User: The target is a bacterial DUF2188 domain-containing protein.

Target sequence: MPWNKNDYPDAMKNLNKEVKEKAIEIANSLVEDGYEEGRAIPIAIDEAEKIGNTKNDEIYQLINQNDQWAIKKEGAERASKTFETKEEALKYGDELLAKKQIQLKVYKKDGALERTKKYSEK

Starting nanobody, numbered sequentially: EVQLVESGGGLVQAGGFLRLSCELRGSTLDDDAMAWFRQAPGKEREFVAGMRRRPHYGEFVKGRFTISRDNAKSTVYLQMSSLKPEDTAIYFCARSVHYLDIRTEENYDYWGRGTQVTVSS

Co-folded model of the target and the binder:
Amino acid sequence: MPWNKNDYPDAMKNLNKEVKEKAIEIANSLVEDGYEEGRAIPIAIDEAEKIGNTKNDEIYQLINQNDQWAIKKEGAERASKTFETKEEALKYGDELLAKKQIQLKVYKKDGALERTKKYSEK
Amino acid sequence: EVQLVESGGGLVQAGGFLRLSCELRGSTLDDDAMAWFRQAPGKEREFVAGMRRRPHYGEFVKGRFTISRDNAKSTVYLQMSSLKPEDTAIYFCARSVHYLDIRTEENYDYWGRGTQVTVSS
């Protein structure tokens, strides 16, 4: 891990805290994956800024299937993860909201849409 | 819909070999991170191997497994050797379209149904 919050590329110095931390994470991952630093840093900044601006087209669903609660990306055949309770699924869904800044459509057991949760920047 | 289809699992004796395959249908691999995770009964899913450009392995692998990909066939492979009873698990293929950490389960958006690997003594 070449970078951290206290030792990061100069190109990231003017990013706000949340975007900078995400850019550092992405840049480290890309370098570990074999990208040269000069290519990894611009990609990481671009990706972190896109994530920081809510991605309206990425939607996850919290649905009841087969008496379990599932978190599933729209367009995927299978759930990312299943849970015994809605509370557990909501906890996981809230983590996705924070990390990926997606939309989460929460459904009732009967399949009706209950609400849509979105990441809100402050 | 985007689908990941695993194959190649089965029953094998300790010290044996298996080759798992995962085909991506409904999309192309491109620069996507592809990974294998495994889950033994009663345990959390754990990272086995993943790659975008370079392979990455969980510490328990210790050179026994090799991940590779063939973008023309939209397929990712896990060559498993020197198998141990401790490797018994369901092996899941996973795909992420984001440039995020390759080892973190939550970064993967698409998942297969899994293929069972059973290693007997």
């Amino acid at each position: 891990m070449p970078w951290n919050k206290n030792d990061y590329p100069d190109a990231m110095k003017n990013l706000n805290k949340e975007v900078k931390e995400k850019a550092i994470e992405i840049a480290n991952s890309l370098v570990e994956d074999g990208y040269e630093e000069g290519r990894a840093i611009p990609i990481a900044i671009d990706e972190a800024e896109k994530i920081g601006n809510t991605k309206n087209d990425e939607i996850y669903q919290l649905i009841n299937q087969n008496d379990q609660w599932a978190i599933k990306k729209e367009g995927a055949e299978r759930a990312s993860k299943t849970f015994e309770t809605k509370e557990e699924a909501l906890k996981y869904g809230d983590e996705l909201l924070a990390k990926k800044q997606i939309q989460l459509k929460v459904y009732k057991k009967d399949g009706a849409l209950e609400r849509t949760k979105k990441y809100s920047e402050k | 819909e985007v689908q990941l289809v695993e194959s190649g699992g089965g029953l094998v004796q300790a010290g044996g070999f298996l080759r798992l395959s995962c085909e991506l249908r409904g999309s192309t691999l491109d620069d996507d991170a592809m990974a294998w995770f495994r889950q033994a009964p009663g345990k959390e899913r754990e990272f086995v191997a993943g790659m975008r450009r370079r392979p990455h392995y969980g510490e328990f692998v210790k050179g026994r497994f090799t991940i590779s990909r063939d973008n023309a066939k939209s397929t990712v492979y896990l060559q498993m050797s020197s198998l141990k009873p401790e490797d018994t698990a369901i092996y899941f293929c996973a795909r992420s379209v984001h440039y995020l950490d390759i080892r973190t389960e939550e970064n993967y958006d698409y998942w297969g149904r899994g293929t069972q690997v059973t290693v007997s003594s």

Every structure and binding effect here is a computer prediction, not a measurement.

With this nanobody as the template, what do R53L in CDR2 and V97L in CDR3 do?

Expert: Predicted affinity stays about level, so the template is unchanged. The swaps remove a positive charge and enlarge a hydrophobic side chain, but neither nanobody can be placed reliably on the target, leaving no contacts to compare.

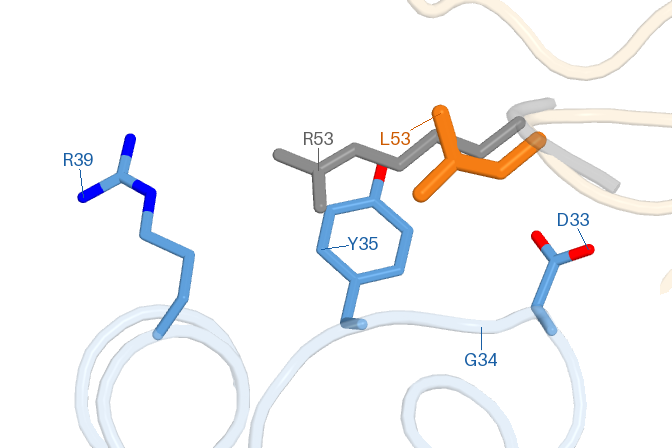
R53L is shown near target D33, Y35 and R39, with the old side chain gray, the new one orange and target residues blue. The close-ups each come from a single predicted structure, whose polar contacts are dashed; the description keeps to bonds found in a majority of the models.

User: What about R53F with H98S in CDR3?

Expert: This mutant is predicted to bind more weakly and is set aside. Position 53 becomes aromatic and position 98 loses its ring, but with the binding mode still uncertain, contacts cannot explain the decline.

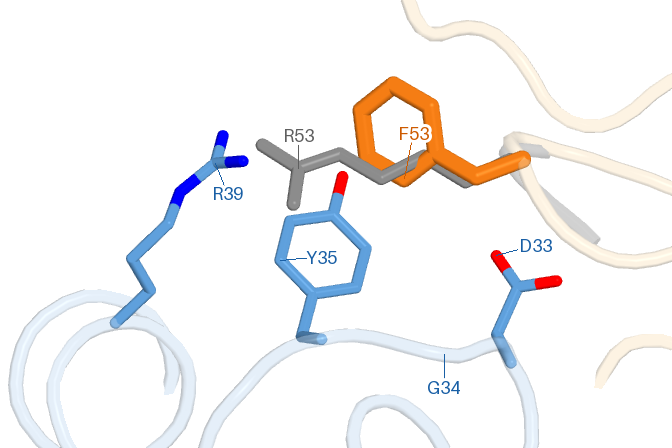
R53F is shown near target D33, Y35 and R39.

User: And H98N with D101G, both in CDR3?

Expert: The pair is predicted to be harmless, though no help either. Asparagine keeps position 98 polar, while glycine removes a charge and should loosen the loop. No clear binding mode emerges, and the starting sequence remains the template.

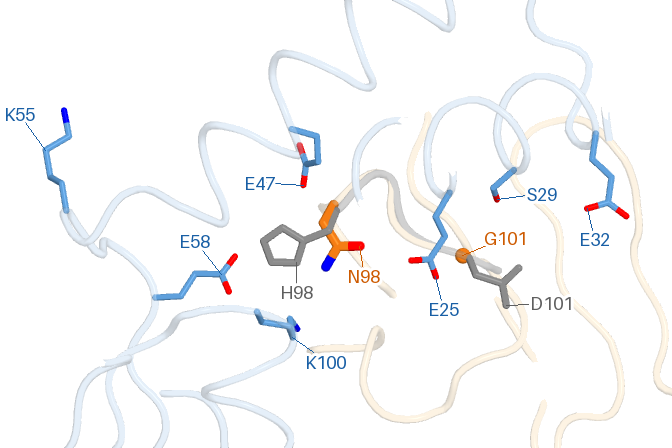
H98N and D101G are shown with target E25, E32 and E47.

User: How does V97L fare with Y99F?

Expert: In silico it performs about like the template, which stays. These conservative CDR3 swaps add one carbon and remove one hydroxyl, and the nanobody's placement is still unresolved.

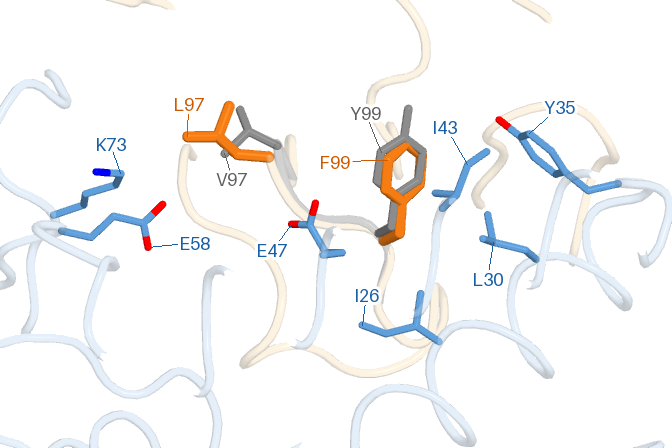
Y99F and V97L are shown with target L30, I43 and E47.

User: What happens with E106L in CDR3?

Expert: Predicted affinity rises sharply, and this mutant becomes the template. Where there was no dependable arrangement, the nanobody now settles with L106 against Y92, E95 and L96 on a target helix. Leucine probably suits the nonpolar surfaces of Y92 and L96, whereas glutamate would bring a negative charge up against E95.

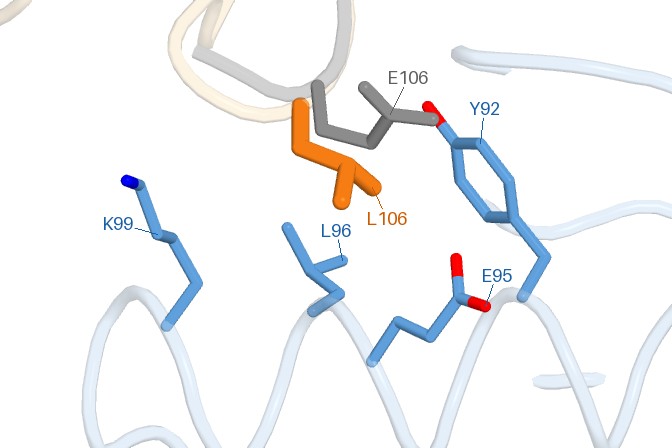
E106L is shown with target Y92, E95 and L96.

User: What about D31W in CDR1 with E105F in CDR3?

Expert: Together they are predicted to destabilize the complex severely, so neither is kept. In the template, D31 only grazes target Y35, while E105 forms a salt bridge with target K81 and a hydrogen bond to Y92. The mutant has no well-defined placement. Phenylalanine can make neither polar link, which is a plausible cause, but the bulky tryptophan may also contribute.

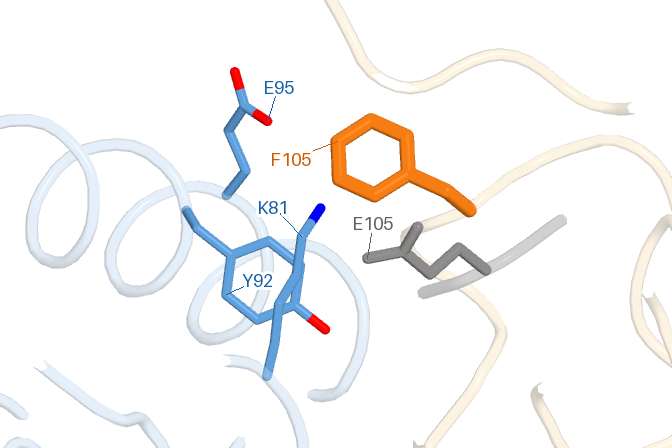
E105F is shown with target K81, Y92 and E95.

User: And D101Q with L106E?

Expert: This mutant underperforms badly in silico, and the template stands. Glutamine removes D101's negative charge near target E32, but glutamate replaces the leucine resting on target Y92, E95 and L96, and the binding mode becomes uncertain again. Since E106L alone gave a large gain, its reversal is the likelier cause.

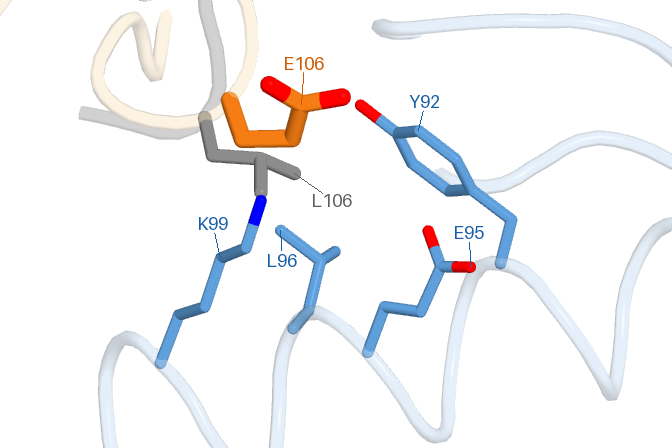
L106E is shown with target Y92, E95 and L96.

User: What do D109H and Y110F do in CDR3?

Expert: They are predicted to be very harmful and are dropped. The template's D109 forms a salt bridge with target K100, despite lying near the negative E58, and Y110 rests against target K73 and A76. The mutant cannot be positioned with confidence. A mostly neutral histidine would forfeit the salt bridge, though tyrosine's lost hydroxyl could matter too.

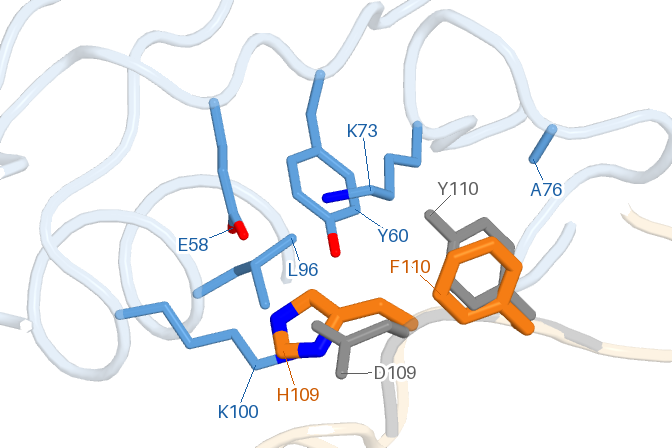
D109H and Y110F, laid onto the template's pose, are shown with target K73, A76 and K100.

User: How about R53Y with L106F?

Expert: Predicted affinity falls, so the template stays. R53 lies against target Y35 and hydrogen-bonds through its backbone to D33, whereas Y53 touches G34 instead. F106 keeps leucine's partners, reaches target K99 and adds a backbone hydrogen bond to target K100. Elsewhere, the nanobody's V2 gains a backbone bond with target E77, but its E105 loses the bond to target Y92. The rings may shift the interface unfavorably, although neither can be blamed alone.

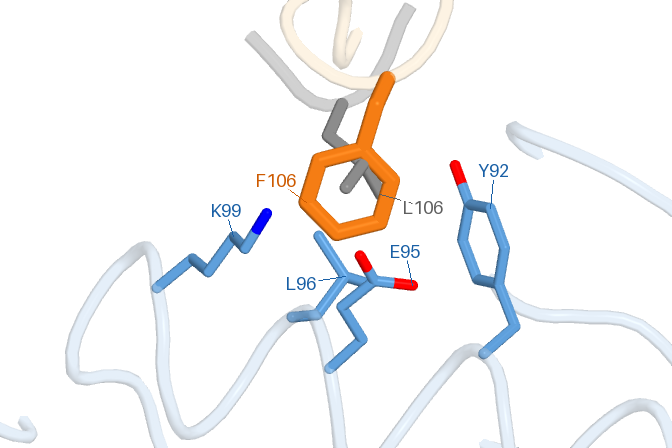
L106F is shown with target Y92, L96 and K99.

User: What about Y99K with D101P?

Expert: This mutant is predicted to bind more tightly and takes over as the template. The nanobody's Y99 touches target L30, I43 and E47; lysine keeps the L30 and I43 contacts, probably through its hydrocarbon stem. Proline removes D101's charge near target E32 and sits against E25 and S29. Both swaps make the loop more positive beside an acidic surface, which may help, but their contributions cannot be separated.

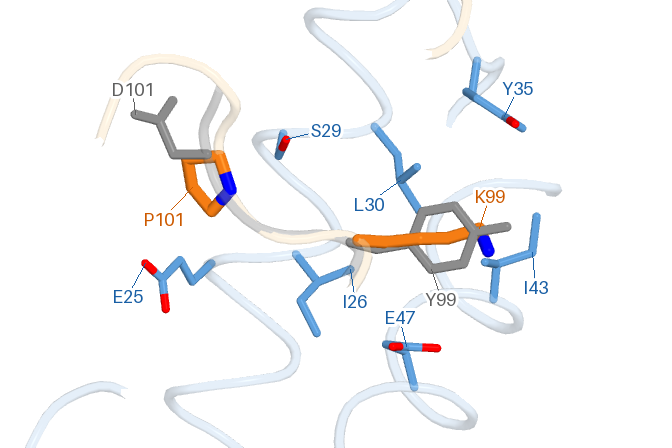
Y99K and D101P are shown with target E25, S29, L30 and I43.

User: And R52G with R53E in CDR2?

Expert: The predicted complex is strongly destabilized, and both swaps are discarded. In the template, R52 brushes target S29, L30 and D33, while R53 bonds through its backbone to D33 and leans on Y35. The mutant has no trustworthy placement. Trading two positive charges for a negative one beside D33 is probably unfavorable.

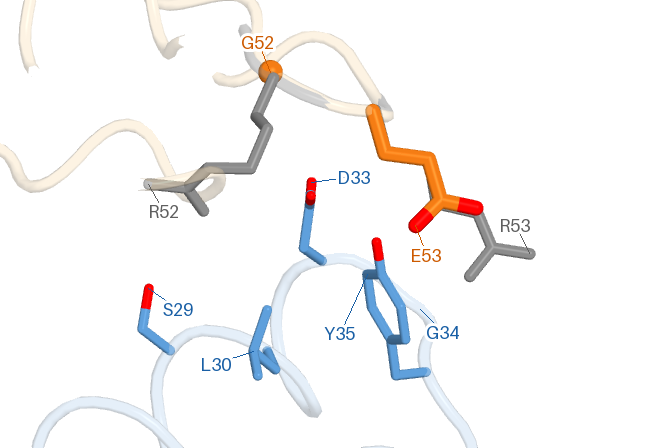
R53E and R52G, laid onto the template's pose, are shown with target S29, D33 and Y35.

User: What comes of H98F with E105D?

Expert: Predicted binding is far weaker, so the template is retained. H98 hydrogen-bonds to target E47, and E105 links to target K81 and Y92; after the swaps, no reliable arrangement is found. Phenylalanine cannot supply histidine's bond, and aspartate keeps the charge but may be too short to reach both partners. Either could be responsible.

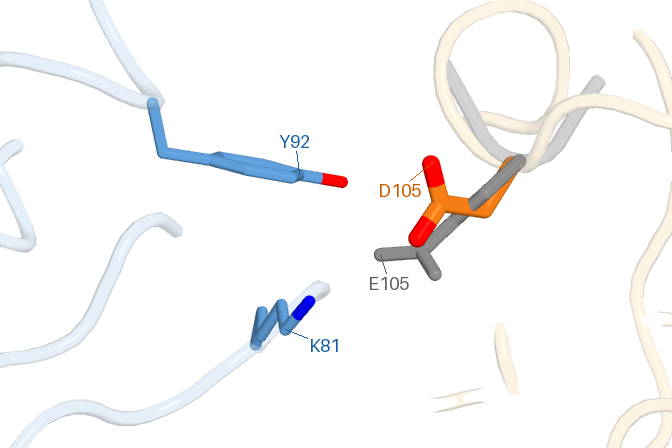
E105D, laid onto the template's pose, is shown with target K81 and Y92.

User: How does H56L in CDR2 do with P101D?

Expert: It outperforms the template in silico and replaces it. Leucine keeps H56's contact with target E32 but gives up a hydrogen bond to D33. The restored D101 loses proline's contact with target S29 and is again near the negative E32, yet it still touches E25 and adds a backbone hydrogen bond to it. The nanobody's L100 now meets target E25 and I51, and its N107 hydrogen-bonds to E25. A better-seated CDR3 may explain the gain, though neither swap is isolated.

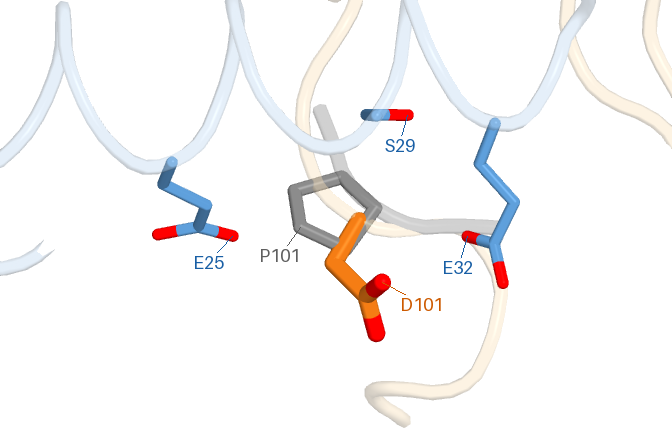
P101D is shown with target E25, S29 and E32.

User: What does D109G do?

Expert: Predicted affinity drops steeply, and the swap is rejected. D109 touches target K73 and forms the salt bridge with target K100, while glycine makes no lasting contact. The nanobody's R52 gains contact with target D33, but its L100 leaves target I51 and its N107 loses a backbone bond to target K100. As D109H also suggested, the aspartate seems worth its proximity to target E58.

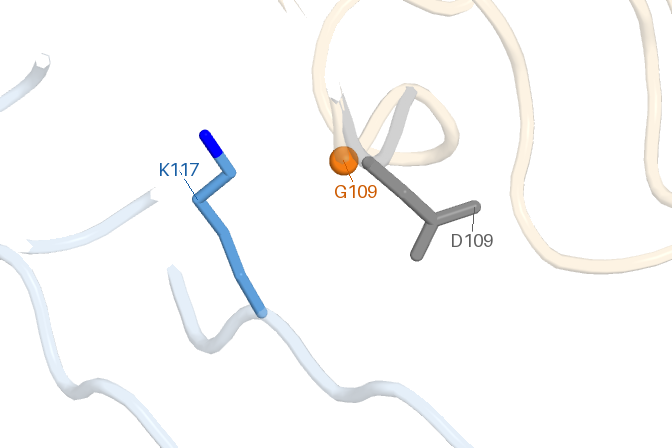
D109G is shown with the old binder laid onto the new pose, and target K117 drawn.

User: And N107G in CDR3?

Expert: The mutant is predicted to bind much more weakly, leaving the template in place. N107 hydrogen-bonds to target E25 and, through its backbone, to target K100, which glycine only skims. The nanobody's L100 moves from target E25 and I51 to target K99 and K100. Its H98 gains a bond to target E58, while its R54 leaves G34. Asparagine probably holds CDR3 in position between two target helices.

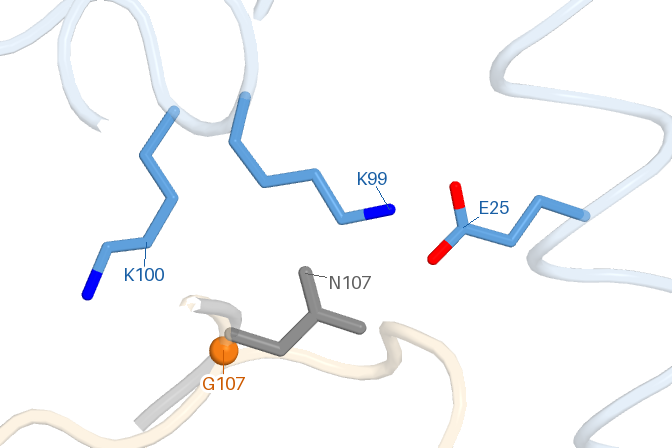
N107G is shown with target E25, K99 and K100.

User: Which design is best overall, and what does this target want?

Expert: The best carries H56L, Y99K and E106L, and is predicted to bind far more tightly than the starting nanobody.

Final sequence: EVQLVESGGGLVQAGGFLRLSCELRGSTLDDDAMAWFRQAPGKEREFVAGMRRRPLYGEFVKGRFTISRDNAKSTVYLQMSSLKPEDTAIYFCARSVHKLDIRTELNYDYWGRGTQVTVSS

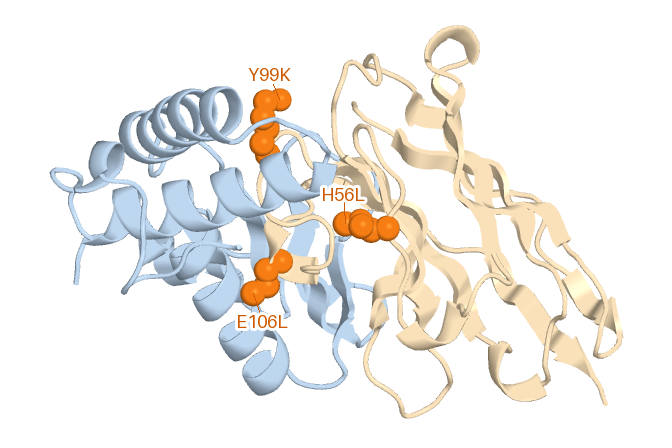
The final complex is shown with the target pale blue, the nanobody pale orange and the side chains that differ from the start as orange spheres.

The predictions favor an interface led by CDR3. Single swaps give the clearest support for leucine at 106 against target Y92, E95 and L96, asparagine at 107 bonding to target E25, and aspartate at 109 pairing with target K100.

Paired swaps suggest, less firmly, glutamate at 105 for target K81 and Y92, arginines at 52 and 53 beside target D33, lysine at 99 by target I43 and E47, and leucine at 56 against target E32. In the final model, the nanobody's L100 also nestles against target I26 and I51, and its R103 forms a salt bridge with target E32.

The predictions argue against glutamate at 106 and glycine at 107 or 109. More tentatively, they disfavor shortening or neutralizing E105 and making CDR2 acidic near target D33.